# A nanobody against the MGS-like domain of carbamoyl phosphate synthase

The starting design is a 114-residue nanobody that uses all three CDR loops to hold its target, the MGS-like domain of the carbamoyl phosphate synthase large chain from Pasteurella multocida.

Target: ERIPKTGKVFLSVNDADKPRLLPIARQLQESGYGLCATLGTAKFLREHGVAVQIINKVREGRPNIVDAIKNGEIAMVINTVSGLAETVTDGHAIRRSALQQKVFLQTTLAGAEALAGSVEYLADSEVYSLQDLHQRLL

Starting nanobody: QVQLVETGGGLVQPGGSLRLSCTASGFDLRYYWITWYRQAPGKQRELVAVITARRNKTNYTDSVRGRFTISRDNTKNMVYLQMNSLKPEDTAVYYCNVNYWDSWGQGTQVTVSS

The two are predicted to dock like this:
């Protein structure tokens, strides 16, 4: 298993999941990841003091999250949105793009919680190399 | 909205020292990795130093290692870059940033010359 050490994590979750996302997002930030999210998720996180950048859904215009994944800007995707017609269509595009670009993908909050704990443990035990520092410029 | 403000730059002679400060409005710097960057005229922005959240681990680019020290004061919500033994090649605008944030502040100018 190869969890990326650096980069941005994309977050998009159902309204019901947003409170559980908050501690996950904070753990990821404390581990050095940047955060980006669709508007609704980003507004919730910002209201709770979490620095996050807004990125468009597929249907909201370009550049969107699929563009960012294809451009290599996203290290990990946490997308728990499921269910009905329009939501499913956006979720499929995001998940397909992540799989095609071999971007680390979590589709459940339980998986995202486990991921956040794993990267927190690794970040506490690691000293970043000069190469890792230079990647933050990209 | 995240806004970062860099202060403490100025004109200094070679061998001198400066201490830069990074502050933020609207969020708590304690929970973020803070990175200092610099950009000299006509050059790409380069990473200078990083301090992690929680355990305050640090690292530096080779050209400043041993001369610059990044540190954090969580009680004041501030991060510092102590720059000692300054050289003309350290002349640049210095920026702080958090965790891959896309937008940049105005920075603070450091000029090292006789």

Numbering is sequential along each chain, not by an antibody scheme. CDR1 lies against target Gln29 and Glu30, CDR2 faces the acidic Glu120 and Asp124, and CDR3 reaches Lys8 and Gln53. The framework covers target Leu133 and Leu137.

All structures and binding outcomes here are computational estimates, with no measurement behind them. Each variant is built on the best design so far, the incumbent, and compared with it.

## CDR3 and the tip of CDR2

The first variant is Arg55Lys/Tyr100His. Arg55 rests on target Asp124, and Tyr100 lies among target Thr6, Gly7, Lys8, Gly34 and Arg136. The pair is predicted to strengthen binding and is carried forward. Lys55 keeps its contact, while His100 adds a hydrogen bond to target Thr6, suggesting that a smaller polar ring suits this site.

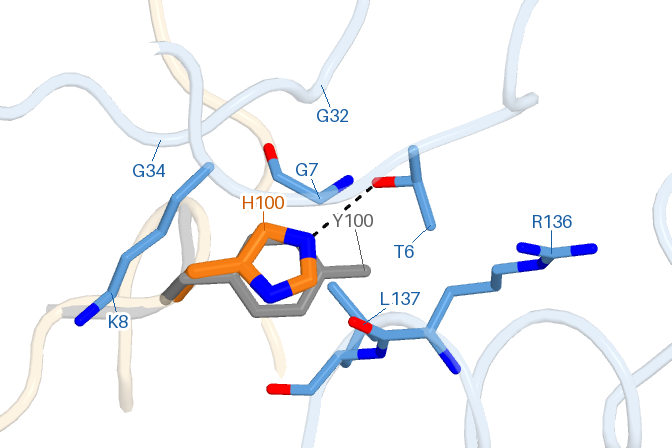
Tyr100His near target Thr6, Gly7 and Lys8, with the old side chain gray, the new one orange and target residues blue. Only one of the repeated predictions is pictured each time, with dashes for its possible hydrogen bonds; the text follows the consensus of the predictions, so the two can differ.

Ile34Val/Lys55Arg/His100Gly alters that ring, the lysine on target Asp124, and an isoleucine with no steady target contact. Predicted affinity is much lower. Val34 and Arg55 behave like their predecessors, but Gly100 only grazes target Lys8 and Leu137. The missing ring is the likeliest cause.

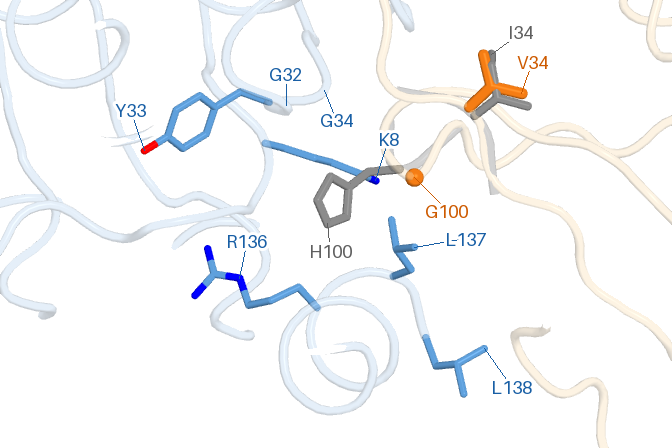
His100Gly and Ile34Val, shown with target Lys8, Gly34 and Leu137.

In Arg54Tyr/Asn99Glu/Trp101Tyr, the outgoing arginine forms a salt bridge with target Asp124, the asparagine hydrogen-bonds to the backbone of target Gln29 and Tyr33, and the tryptophan covers target Ala51 to Gln53. The swaps are predicted to destabilize the complex severely. No reliable pose emerges, so their effects cannot be separated.

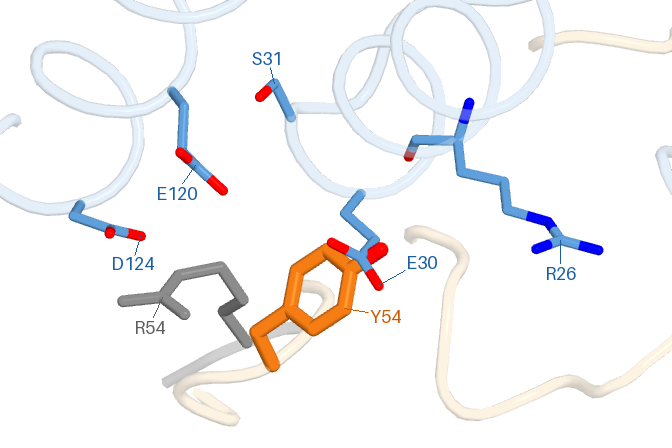
Arg54Tyr overlaid on the earlier design's pose, near target Glu30, Glu120 and Asp124.

Arg54Tyr/His100Asn replaces the same arginine along with the ring bonded to target Thr6 and Gly7. It is predicted to weaken binding greatly, and the placement is again uncertain. Tyrosine cannot supply a positive charge and asparagine offers less packing surface, so either may contribute.

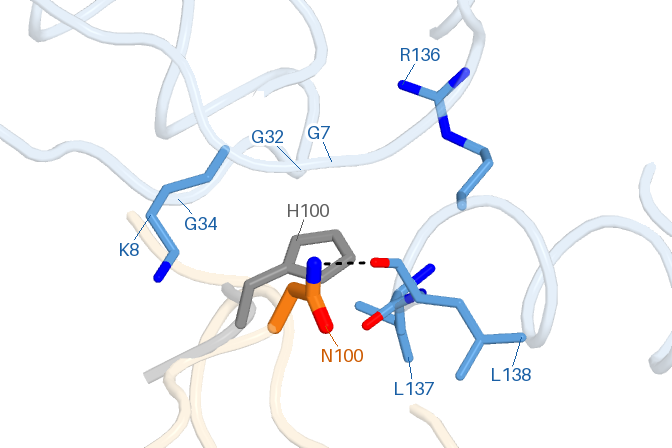
His100Asn, shown with target Gly7, Lys8 and Gly34.

## Polar contacts across the loops

Tyr31Arg/Lys57Arg/Asn59His changes three sites. Tyr31 leans on target Glu30, Lys57 bonds to the backbone of target Asp124 and Glu126, and Asn59 brushes target Tyr128 to Leu130. The combination is predicted to be harmful. Arg57 preserves the bonds and His59 reaches target Leu133. Arg31 gains a salt bridge to target Glu30 but approaches target Arg26, whose like charge may cancel the benefit.

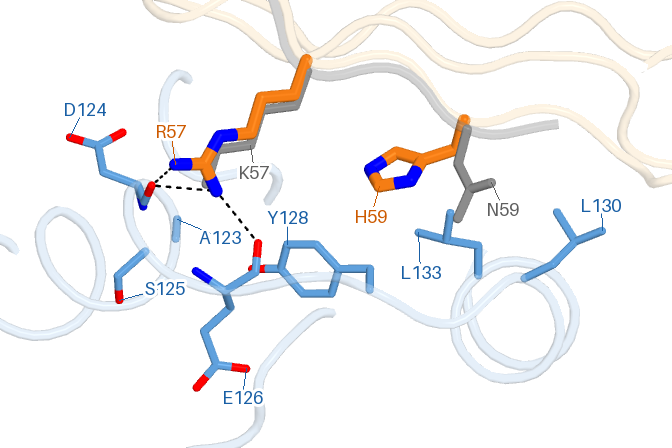
Lys57Arg and Asn59His, shown with target Asp124, Glu126 and Leu133.

Tyr31Ile/Arg54Phe puts nonpolar side chains in place of the tyrosine on target Glu30 and the arginine beside target Glu120 and Asp124. Predicted affinity falls sharply, and the model finds no dependable pose. Plausibly, neither newcomer can compensate carboxylates that binding would shield from water.

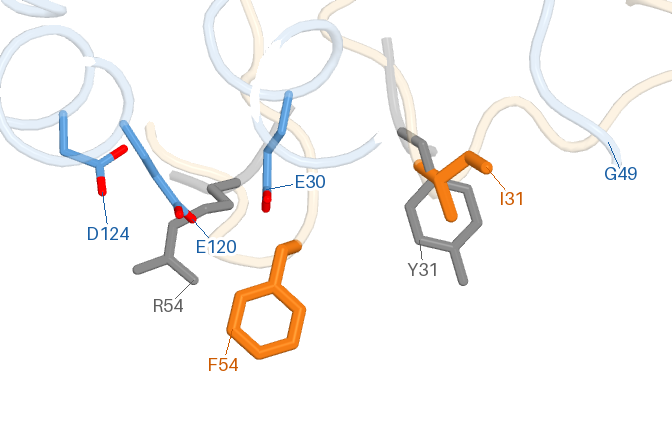
Arg54Phe and Tyr31Ile, shown with target Glu30, Glu120 and Asp124.

Arg54Gly/Asn99Met removes the arginine paired with target Asp124 and the amide bonded to target Gln29 and Tyr33. This is predicted to be very harmful, with the pose unresolved. Every variant lacking Arg54 shares that result, which suggests its charge anchors CDR2, although it is never swapped alone.

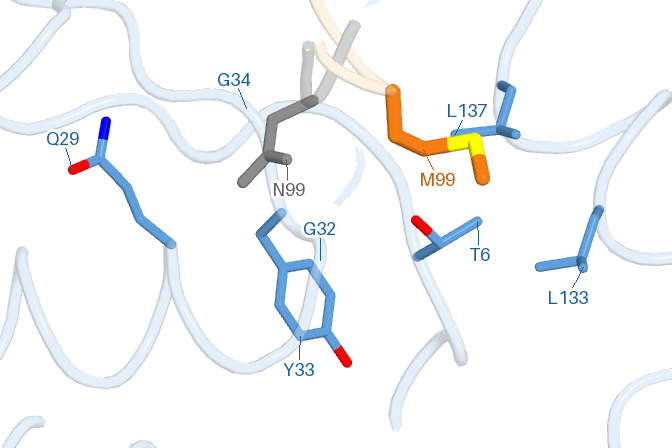
Asn99Met overlaid on the earlier design's pose, near target Gln29, Gly32 and Tyr33.

In Thr35Arg/Asp102Met, the original threonine hardly reaches target Leu137, whereas the aspartate forms a salt bridge with target Lys8 and contacts Gln53. The variant is predicted to destabilize the complex substantially. Met102 makes only glancing contact with those partners, and Arg35 merely skims target Leu133. A charge pair appears to be lost with nothing in return.

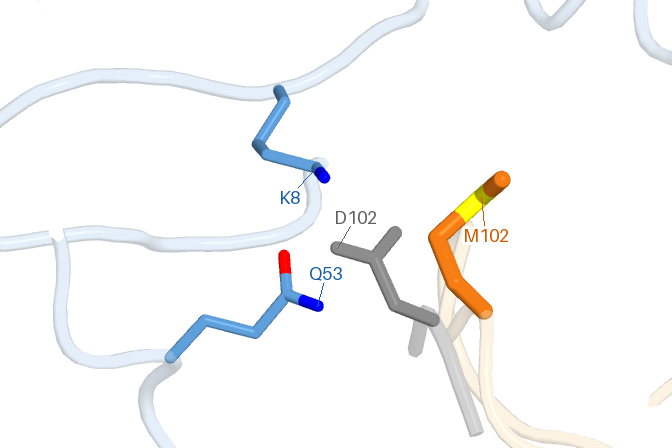
Asp102Met beside target Lys8 and Gln53.

## Around target Glu30 and Ala51

Phe27Leu/Tyr31His/Ala53Ser involves a phenylalanine on target Ala51 and two residues resting against target Glu30. Predicted affinity is higher, and all three swaps enter the incumbent. Leu27 and Ser53 keep the old contacts, while His31 hydrogen-bonds to target Glu30 and lies against Arg26. A largely neutral ring may suit these opposite charges better than arginine does, though its contribution is not isolated.

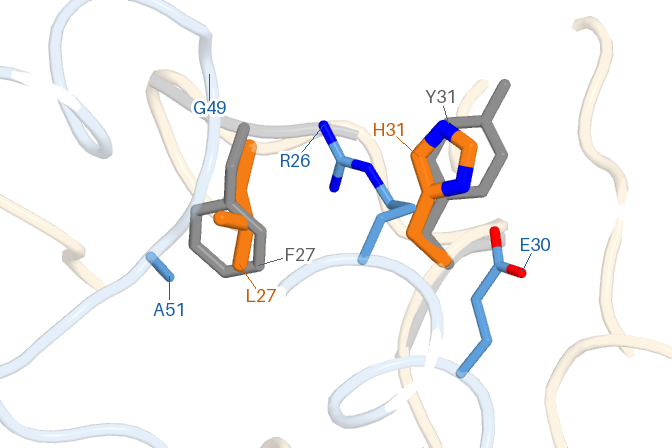
Tyr31His and Phe27Leu, shown with target Arg26, Glu30 and Ala51.

Ser53Val/Trp101Ile replaces the serine on target Glu30 and the tryptophan spanning target Ala51, Val52 and Gln53. It is predicted to weaken binding markedly. Val53 holds its place, but Ile101 retains only target Ala51, and nearby Leu27 and Asn99 lose contacts. The broad indole probably supports its neighbors as well as covering the target.

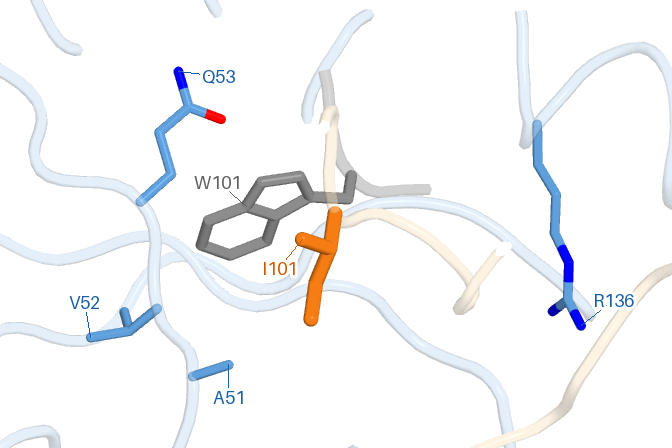
Trp101Ile, shown with target Ala51, Val52 and Gln53.

Leu27Phe/His31Tyr/His100Tyr restores three starting residues, displacing the leucine on target Ala51 and the histidines bonded to target Glu30 and Thr6. Predicted affinity drops steeply. Phe27 scarcely meets the target, Tyr31 loses the bond to target Glu30, and Tyr100 still bonds to target Thr6 but leaves Gly34 and Arg136. Arg54 also loses a salt bridge to target Glu30. The larger rings may fit less well together.

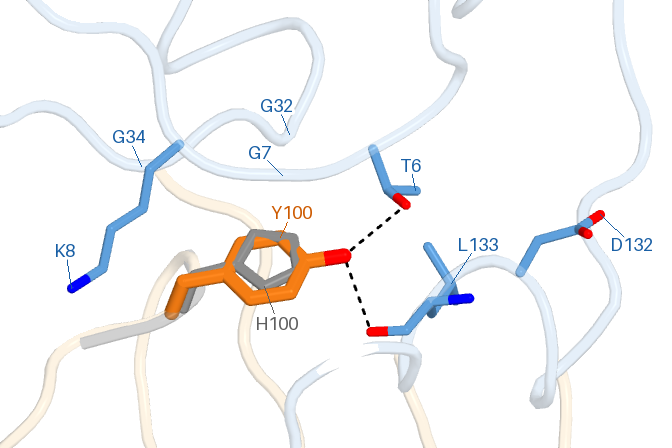
His100Tyr, shown with target Thr6, Gly7, Lys8 and Gly34.

## The leucine patch and its surroundings

Asn59Ile/Asn99Leu exchanges two amides that bond to the target backbone, Asn59 at Tyr128 and Asn99 at Gln29 and Tyr33. The pair is predicted to stabilize the complex and becomes the incumbent. Ile59 now sits on target Leu130, and Leu99 on target Gly32 and Leu133. Burying nonpolar surface apparently outweighs the lost hydrogen bonds.

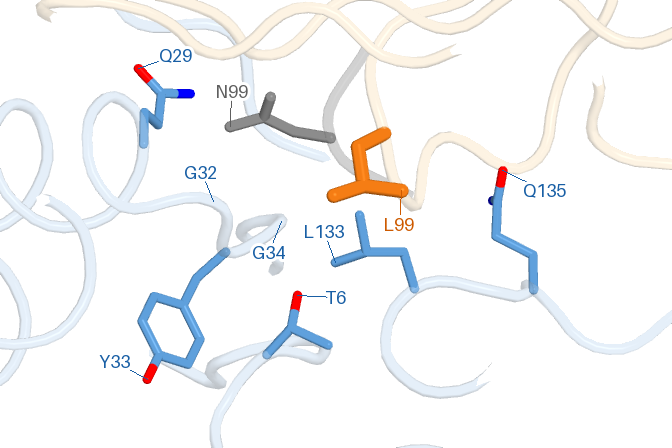
Asn99Leu, shown with target Gln29, Gly32, Tyr33 and Leu133.

Tyr32Gly/Ile59Ser trims the isoleucine on target Leu130 and a tyrosine that hydrogen-bonds to target Arg26, Gln29 and the Ala51 backbone. It is predicted to weaken binding. Ser59 still touches target Leu130, but the nanobody's Gly32 makes almost no contact. New backbone bonds elsewhere in CDR1 seem insufficient to replace the tyrosine.

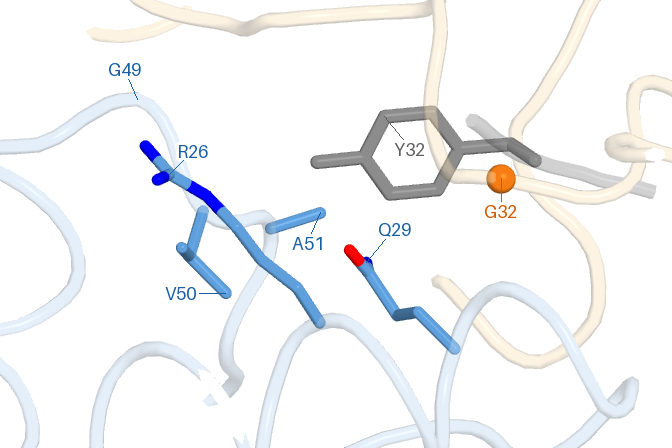
Tyr32Gly, shown with target Arg26, Gln29 and Ala51.

Ser53Ala/Ile59Asn reverts the residues on target Glu30 and Leu130. The change is predicted to be harmless but brings no gain, so the incumbent stays. Ala53 keeps its contact, and Asn59 regains its bond to the target Tyr128 backbone. This hints that Leu99 supplied most of the earlier improvement.

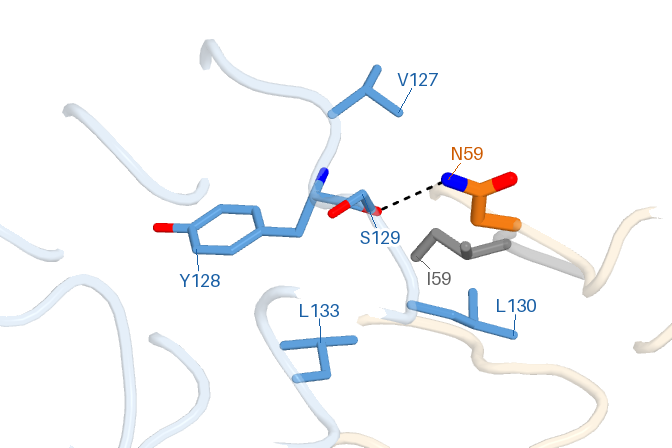
Ile59Asn, shown with target Tyr128 and Leu130.

Tyr32Glu/Leu99Ile changes the ring on target Gln29 and Ala51 and the leucine on target Gly32 and Leu133. It is predicted to be strongly harmful. Glu32 keeps hydrogen bonds to target Gln29 and Ala51 but loses the packing and the bond to Arg26. Ile99 shifts toward target Leu137, and the nanobody's Trp33, Leu47 and Val50 all lose target Leu133. Side-chain shape probably matters here, though either swap could be responsible.

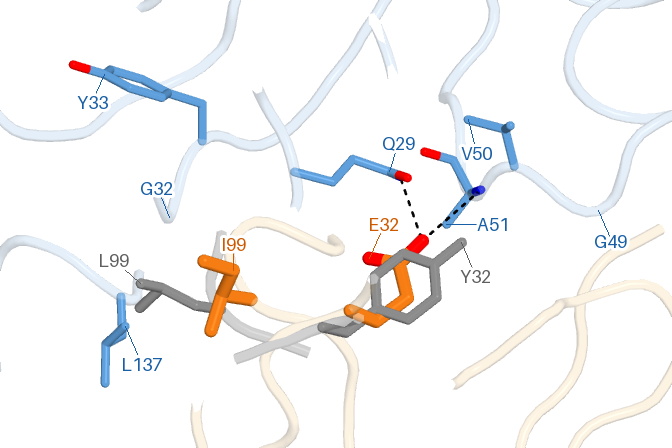
Tyr32Glu and Leu99Ile, shown with target Gln29, Gly32, Ala51 and Leu137.

Lys55Arg/Ile59Val makes conservative swaps at the contacts with target Asp124 and Leu130. Predicted affinity is essentially unchanged, and the incumbent stands. Arg55 adds a salt bridge to target Asp124, and Val59 touches target Tyr128, Leu130 and Leu133, while Leu99 loses target Gly32. Extra contacts evidently need not bring a predicted gain.

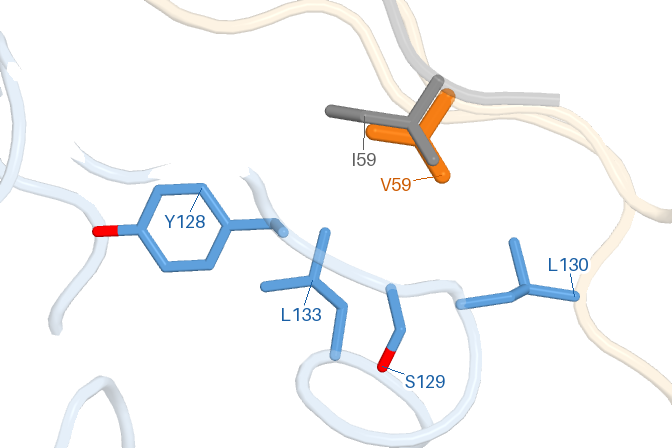
Ile59Val, shown with target Tyr128, Leu130 and Leu133.

## What the target wants

The best design carries Phe27Leu/Tyr31His/Ala53Ser/Arg55Lys/Asn59Ile/Asn99Leu/Tyr100His. Its interface is modelled with confidence, and its predicted affinity is much higher than that of the starting nanobody.

Final sequence: QVQLVETGGGLVQPGGSLRLSCTASGLDLRHYWITWYRQAPGKQRELVAVITSRKNKTIYTDSVRGRFTISRDNTKNMVYLQMNSLKPEDTAVYYCNVLHWDSWGQGTQVTVSS

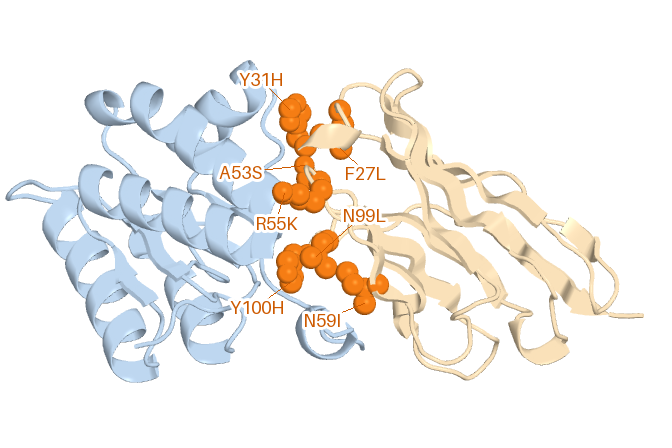
The final complex, with the target pale blue, the nanobody pale orange and side chains that differ from the start as orange spheres.

Because the swaps come in groups, each preference is an inference. The predictions favor charge pairs at two sites: Arg54 among target Glu30, Glu120 and Asp124, and Asp102 against target Lys8. They favor compact polar rings at nanobody positions 31 and 100, where histidines bond to target Glu30 and Thr6, and large aromatics at 32 and 101, beside target Ala51. Target Leu133 is best covered by Leu99 together with the nanobody's Trp33, Leu47 and Val50.

Other nanobody positions look more tolerant: 53 accepts alanine or serine, 55 lysine or arginine, and 59 isoleucine, valine or asparagine. The predictions argue against neutralizing Arg54 or Asp102, removing the rings at 32, 100 or 101, placing a positive charge next to target Arg26, and treating isoleucine as equivalent to leucine at 99.